Researcher: A tryptophan sits on a strand of this site, with acidic residues nearby. It belongs to our target, an IrrE N-terminal-like domain-containing protein from Gammaproteobacteria.

The target sequence is: MIYIEGGTKTQRALSKELYYFCSQELAIKKQIDIDLKIQDIENAQAWTDHEGEGKFYIDIEKDLSSDQFITAFCHEMIHVIQHLRDKPISEKEAYQMESGLSEQFKLLNKN

The starting binder, a nanobody, is: QVQLVESGGGLVQAGGSLRLSCAASGFTFTSAYMAWYRQAPGKEREWVAAIQGSNGSTRYADSVKGRFTISRDNAKNTVYLQMNSLKPEDTAVYYCNVRIPEGGRGYDMYWGQGTQVTVSA

The predicted pose of the binder on its target:
């Protein structure tokens, strides 16, 4: 389940759609909870934290374009699956995978 | 070189309080995103609380909300974790953390050595 604080109506709607899309594409089979906060973030576009047992906290910068927001959300969801598989966080992996996810999302939602 | 040194851990009875400190050096402290994590035996390291540098905004894991307070002292380059109403479940090694952005969405994480907190029933 995703809980969303802040952001525009468009950003909140995108977040819900991206959550379900990324969960399906990344084959997230465990029940997880995401506490998303769309807010001002200094010197970064997004962060992901894990409390444990599938409870995640994601922050995303509110002053992003829709394309940047989509890409940032996908990037952080890759960190979510890294945690769920008990793997070290890899920014290299997240950067390598994010464009595939974000482009697929945009193609499916063009209409 | 990034250095983080935790202190203030110890043994305390349930319901008690402790204040952890993290002395920081080797990066621009005043704008840094600082956090506390904890790791109990046999568990993965878990996020506890964070504080942003510029606006002082704080965020807490649900398991510690209302009991723990993160704060910073820019004059001393130090981050604190005030822990009140401690429970045996809070027993863990507590680690200080800084995130240093690489541009865009990426960042590097740096860790202290940890300080042990033990809460007896």
């Amino acid at each position: 389940m995703i809980y969303i604080e802040g952001g525009t109506k468009t950003q909140r709607a995108l977040s819900k759609e991206l959550y379900y899309f990324c969960s399906q594409e990344l084959a997230i089979k465990k029940q997880i909870d995401i506490d998303l906060k769309i807010q001002d973030i200094e010197n970064a576009q997004a962060w992901t934290d894990h409390e444990g047992e599938g409870k995640f906290y994601i922050d995303i910068e509110k002053d992003l374009s829709s394309d940047q927001f989509i890409t940032a959300f996908c990037h952080e969801m890759i960190h979510v699956i890294q945690h769920l598989r008990d793997k070290p966080i890899s920014e290299k992996e997240a950067y390598q995978m994010e464009s595939g996810l974000s482009e697929q999302f945009k193609l499916l939602n063009k209409n | 070189q990034v250095q983080l040194v935790e202190s203030g851990g110890g043994l305390v009875q349930a319901g008690g309080s402790l204040r952890l400190s993290c002395a920081a050096s080797g990066f621009t402290f005043t704008s840094a995103y600082m956090a506390w994590y904890r790791q109990a035996p046999g568990k993965e390291r878990e996020w506890v609380a964070a504080i942003q540098g510029s606006n002082g905004s704080t965020r807490y894991a649900d398991s510690v909300k209302g009991r723990f307070t993160i704060s910073r002292d820019n004059a001393k380059n130090t981050v604190y974790l005030q822990m009140n109403s401690l429970k045996p479940e809070d027993t863990a090694v507590y680690y200080c953390n800084v995130r240093i952005p690489e541009g865009g969405r990426g960042y590097d994480m740096y860790w202290g050595q940890g300080t042990q907190v033990t809460v007896s029933a």

Modeller: Every structure and outcome here is computed, not measured. Numbering runs sequentially along each chain, without an antibody scheme.

Researcher: The binder's Y33, in CDR1, rests against that tryptophan, target W47, and hydrogen-bonds to target D49. Its S57, in CDR2, grazes target Q39. Does Y33Q/S57D tend to improve or spoil binding?

Modeller: It tends to spoil it, by the prediction, and no reliable pose emerges. Losing the ring against target W47 may matter, but the mutations cannot be judged separately here.

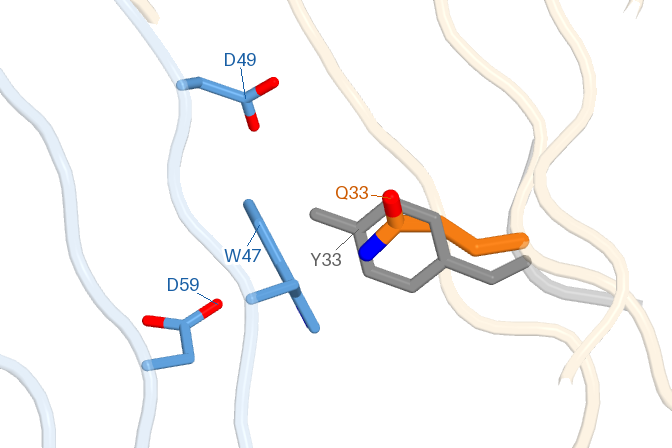
Y33Q near target W47, D49 and D59, with the old side chain gray, the new one orange and target residues blue. Each close-up shows one of several predicted models, with close polar atoms joined by dashes; the text follows the consensus of the predictions, so the two can differ.

Researcher: The binder's R59, in CDR2, forms salt bridges with target D35 and D59, hydrogen-bonds to the backbone of target D35 and I58, and lies against target K37 and Y57. After R59Q, how well does the nanobody bind?

Modeller: Probably less well than the start, and the model cannot place it with confidence. Glutamine can donate hydrogen bonds, but presumably lacks the charge and reach these aspartates call for.

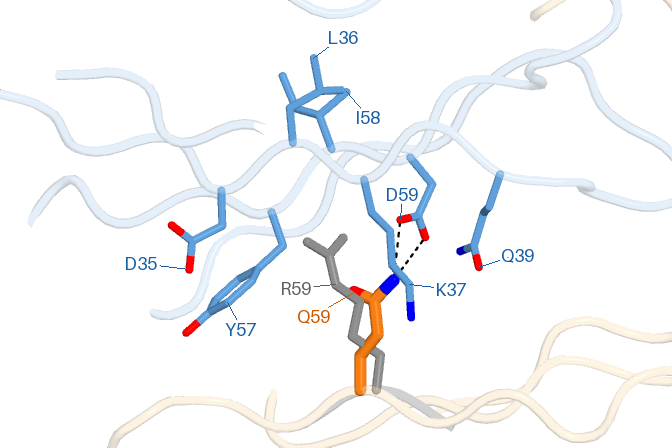
R59Q with target D35, K37, Y57, I58 and D59.

Researcher: Take that same bridging arginine and pick the word for R59L: stronger or weaker binding?

Modeller: Weaker, as predicted, again without a dependable pose. Leucine offers only hydrophobic contact, which suggests that the arginine's charged tip matters.

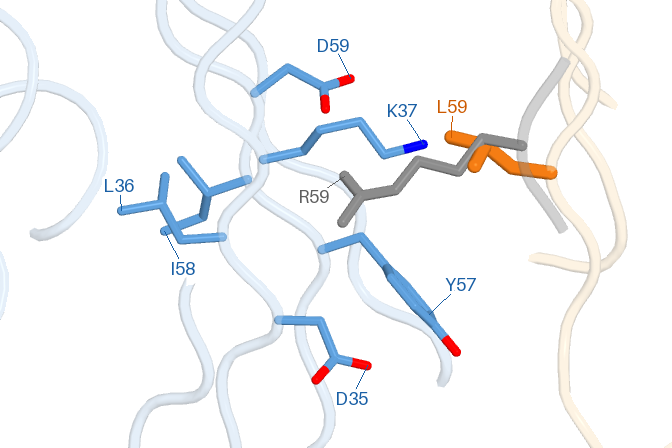
R59L with target D35, K37, Y57, I58 and D59.

Researcher: Besides Y33, with its contacts to target W47 and D49, the binder has G103 in CDR3, whose backbone hydrogen-bonds to target Y95. Which way, if any, would Y33I/G103R move binding?

Modeller: Downward in the prediction, with the pose left uncertain. Isoleucine cannot hydrogen-bond to target D49, and arginine might crowd the loop; either could be responsible.

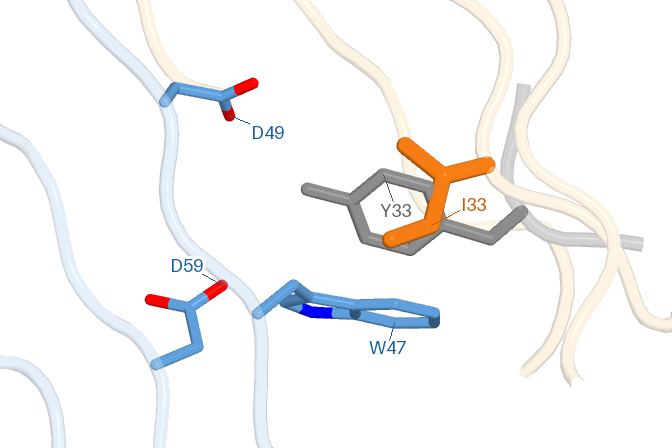
Y33I with target W47, D49 and D59.

Researcher: The binder's S31, in CDR1, only brushes target E42 and N43. Does S31H strengthen or weaken the complex?

Modeller: It is predicted to do neither, so we keep the starting design. H31 hydrogen-bonds to target N43 through its backbone, and the ring seems to add little at this edge.

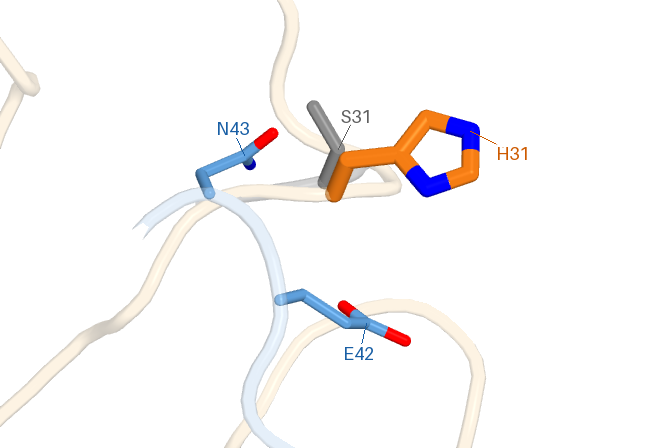
S31H with target E42 and N43.

Researcher: In CDR3, the binder's R105 lies along target Q45, T71, A72 and H75. It hydrogen-bonds to target Q45, forms a salt bridge with target E98, and bonds through its backbone to target Y95. Does R105W impair binding?

Modeller: No, it improves predicted binding and gives the best design so far. The salt bridge and the Q45 hydrogen bond go, but W105 keeps the packing and backbone bond while also reaching target A44, L64 and Q68. A broad ring probably fills this partly hydrophobic pocket better than a flexible charged chain.

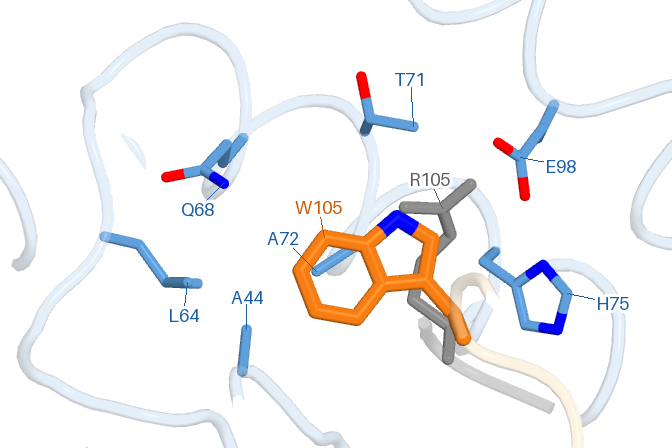
R105W with target A44, L64, Q68, T71, A72, H75 and E98.

Researcher: Building on that, does T30S/Y33R tend to help or spoil binding? The binder's T30 has no lasting target contact, while Y33 still meets target W47 and D49.

Modeller: It tends to help in the model, and both mutations join R105W in the best design so far. S30 stays clear of the target. R33 still lies against target W47 and now forms a salt bridge with D49. That makes arginine the likelier contributor, though this design does not isolate it.

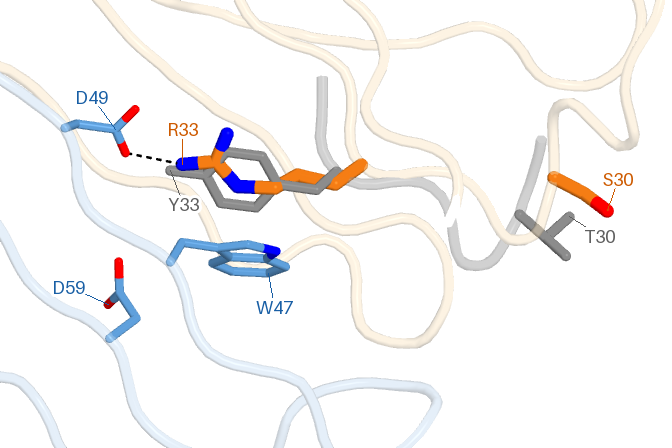
T30S/Y33R with target W47, D49 and D59.

Researcher: In CDR3, the binder's G106 hydrogen-bonds through its backbone to target Y95, and its Y107 leans on target W47. How well does it bind after G106M/Y107F?

Modeller: Probably far less well than the best design so far. Both new side chains touch target E91, and F107 keeps its contact with W47, but the bonds from binder positions 103 and 106 to target Y95 disappear. The loop may be displaced by either mutation.

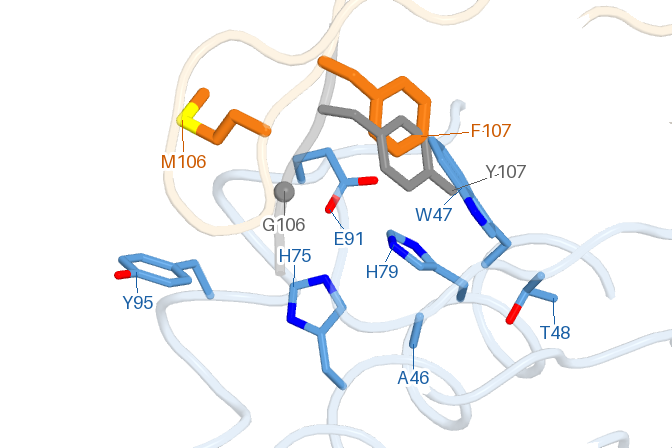
G106M/Y107F with target W47, H75, H79, E91 and Y95.

Researcher: The binder's P101, also in CDR3, sits against target Q45. Is binding stronger or weaker with P101Y?

Modeller: Much weaker, the prediction says. Y101 merely skims target N43, while the binder's G104 loses its bond to target Q45 and W105 loses touch with target L64. Proline's rigidity may hold the loop in shape.

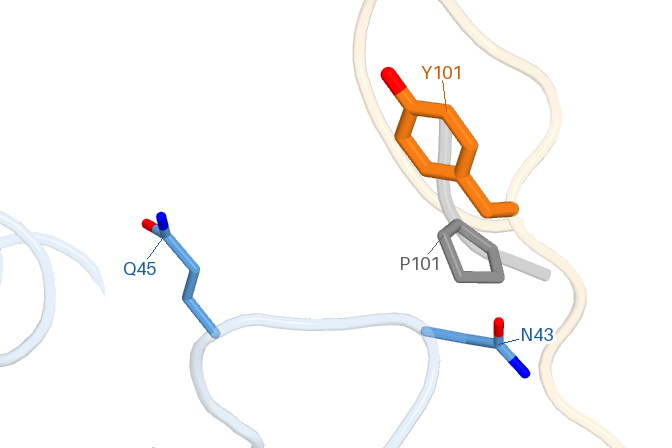
P101Y with target N43 and Q45.

Researcher: The binder's S57 hardly reaches target K37 and Q39, and G106 has its backbone bond to target Y95. In what direction would S57D/G106M move binding?

Modeller: Sharply downward, as computed, with no trustworthy pose. Methionine may not fit where glycine sits, but the aspartate's share is unknown.

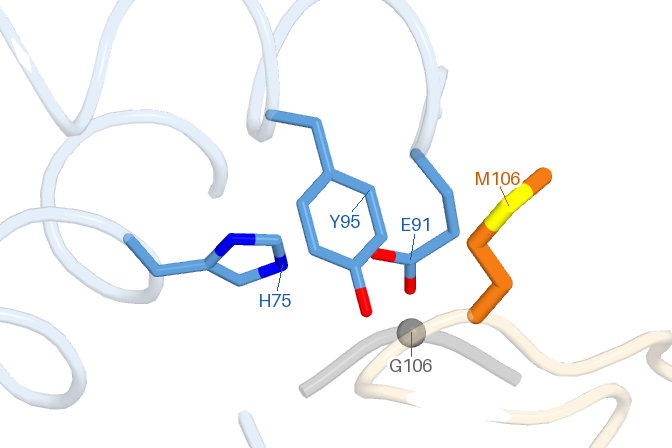
G106M with target H75, E91 and Y95.

Researcher: Y107F alone removes just the hydroxyl from the binder ring that touches target W47. Does it strengthen or weaken the complex?

Modeller: It is predicted to weaken it greatly. F107 still touches target W47 and adds A44, while the binder's Q52 loses target W47 and P101 loses target Q45. The hydroxyl has no evident bond to the target, so the contacts do not really explain a drop this large.

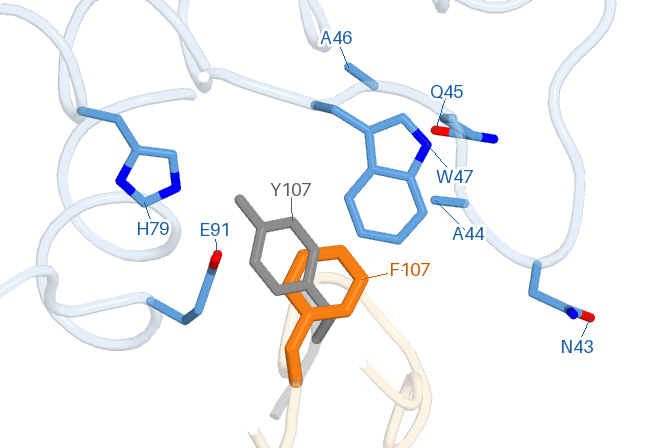
Y107F with target A44, Q45, W47 and E91.

Researcher: Does G106Y, replacing the binder glycine bonded to target Y95, impair binding?

Modeller: Yes, predicted binding is severely impaired. Y106 lies against target E91 and K92, and the Y95 bond is gone, as with methionine. The loop probably needs glycine's small size or backbone freedom to approach this helix.

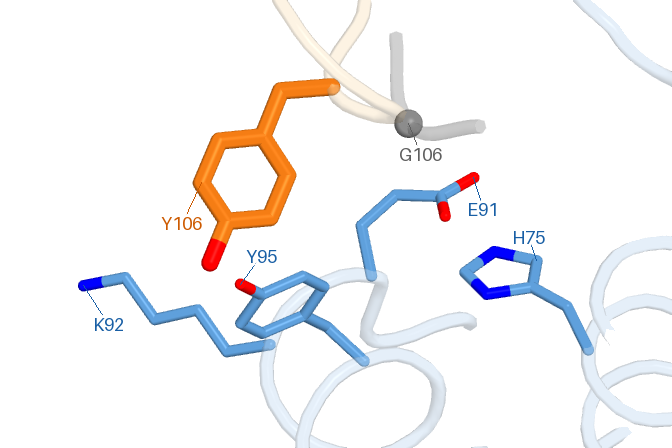
G106Y with target H75, E91, K92 and Y95.

Researcher: Does S57D/Y107F tend to improve or spoil binding? It changes the binder's serine near target K37 and Q39, and its tyrosine against target W47.

Modeller: It tends to spoil it badly in the model, which finds no convincing pose. Y107F alone is already costly, so this says little about the aspartate.

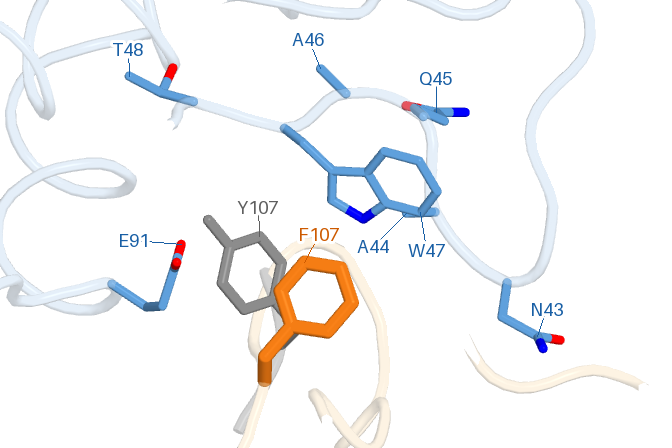
Y107F with target A44, Q45, W47 and E91.

Researcher: The binder's M109, in CDR3, makes no persistent target contact, whereas Y107 touches target W47. After Y107F/M109D, how well does it bind?

Modeller: Probably much less well. F107 stays against target W47 and D109 finds no partner. The binder's Q52 and P101 lose packing as they do with Y107F alone, which could account for the result.

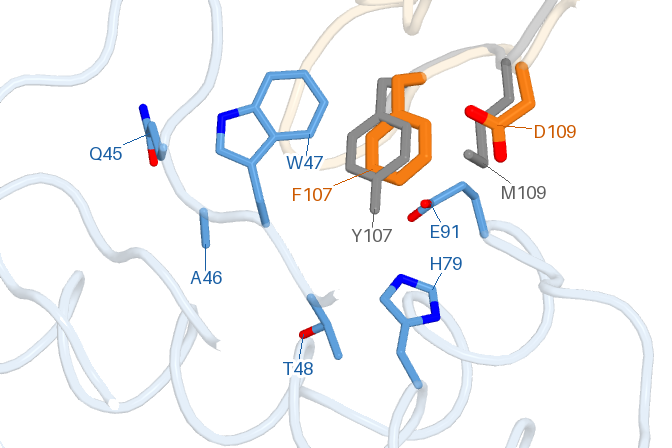
Y107F/M109D with target Q45, W47, H79 and E91.

Researcher: The binder's R33 meets target W47 and D49, and its R59 bridges target D35 and D59. Stronger or weaker binding for R33Q/R59M?

Modeller: Far weaker by prediction, and the pose is unresolved. Both positive charges facing the aspartates are removed, a plausible cause, although their shares cannot be separated.

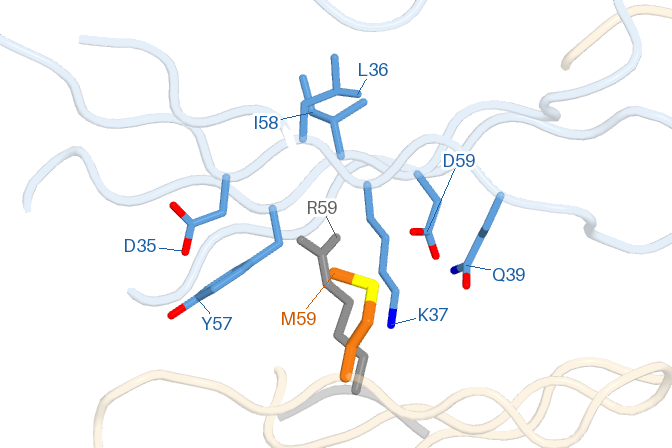
R59M with target D35, K37, Y57, I58 and D59.

Researcher: In CDR2, the binder's G53 just grazes target E42, and S57 does the same to target K37 and Q39. Which way would G53L/S57D move binding?

Modeller: Strongly upward in the prediction, making this the best design so far. D57 forms a salt bridge with target K37 and a hydrogen bond with Q39, despite the like charge of target D59 nearby. L53 has no stable target contact but might shape the loop. The aspartate's pairing is an appealing explanation, and its earlier partner mutations may have masked a benefit, but neither mutation appears alone.

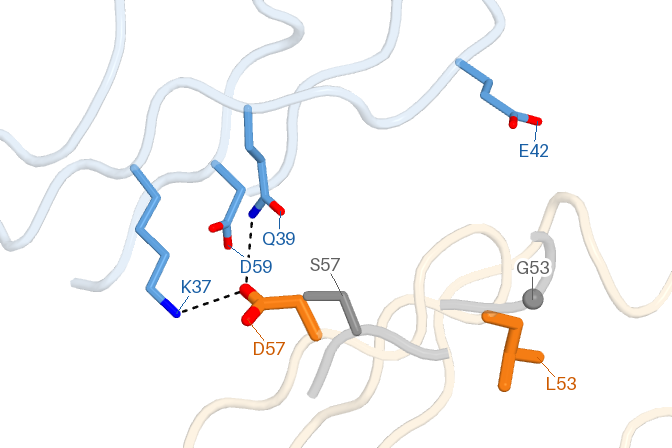
G53L/S57D with target K37, Q39, E42 and D59.

Researcher: The binder's R33 now lies against target W47 and bridges both target D49 and D59. Does going back with R33Y strengthen or weaken the complex?

Modeller: It weakens the modelled complex greatly, so arginine stays. Y33 touches target W47 and hydrogen-bonds to D49, but cannot form the salt bridges. This isolates position 33 and suggests that positive charge matters there.

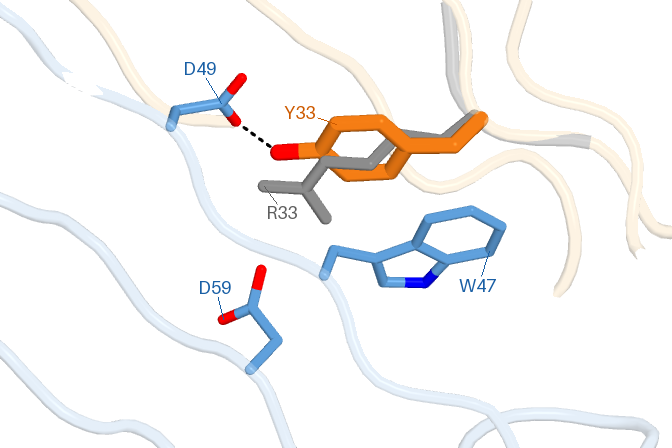
R33Y with target W47, D49 and D59.

Researcher: The binder's S31 now makes only glancing contact with target N43 and W47. Does S31G impair binding?

Modeller: No, predicted binding is left about intact, and the mutation is not kept. G31 only brushes target Q45. As with histidine, this side chain seems to matter little.

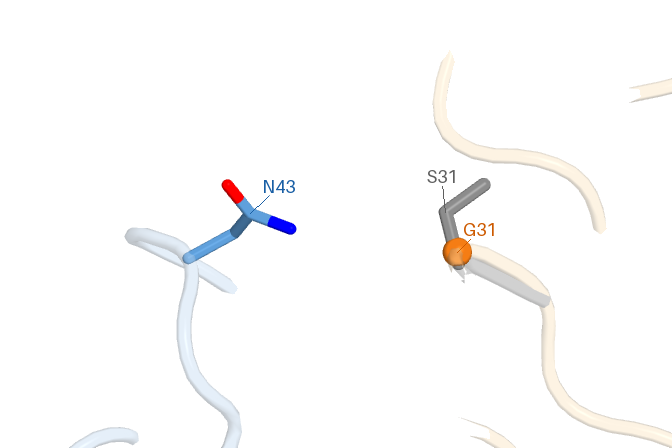
S31G with target N43.

Researcher: Which design is best overall?

Modeller: The one carrying T30S/Y33R/G53L/S57D/R105W. It is predicted to bind far better than the start, with a confidently modelled interface.

Its sequence is: QVQLVESGGGLVQAGGSLRLSCAASGFTFSSARMAWYRQAPGKEREWVAAIQLSNGDTRYADSVKGRFTISRDNAKNTVYLQMNSLKPEDTAVYYCNVRIPEGGWGYDMYWGQGTQVTVSA

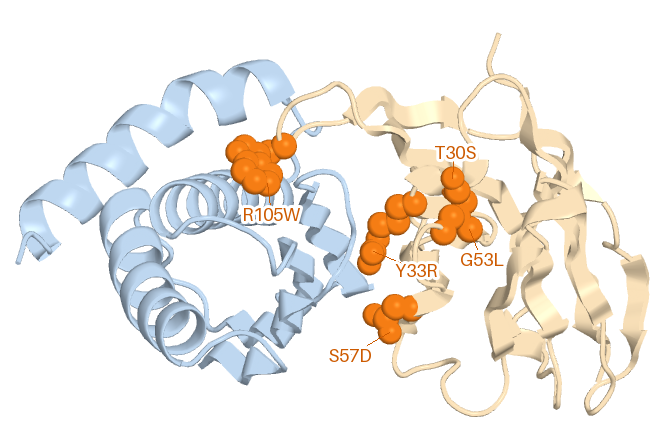
The whole final complex, with the target pale blue, the binder pale orange and side chains that differ from the start as orange spheres.

Researcher: What does this target want from a binder?

Modeller: The predictions favor arginines at binder positions 33 and 59, facing target D35, D49 and D59, with R33 also against target W47. The binder's R99 and framework W47 contact target D49 too, though neither is varied here. Aspartate at binder position 57, accompanied by L53, suits target K37 and Q39. At binder position 105, tryptophan is favored in the pocket lined by target A44, L64, Q68, A72 and H75.

Around it, the predictions favor keeping the binder's P101, G106 and Y107, while position 31 tolerates the changes tried. They argue against neutral replacements for R33 or R59, bulky side chains at 101 or 106, and even the removal of Y107's hydroxyl.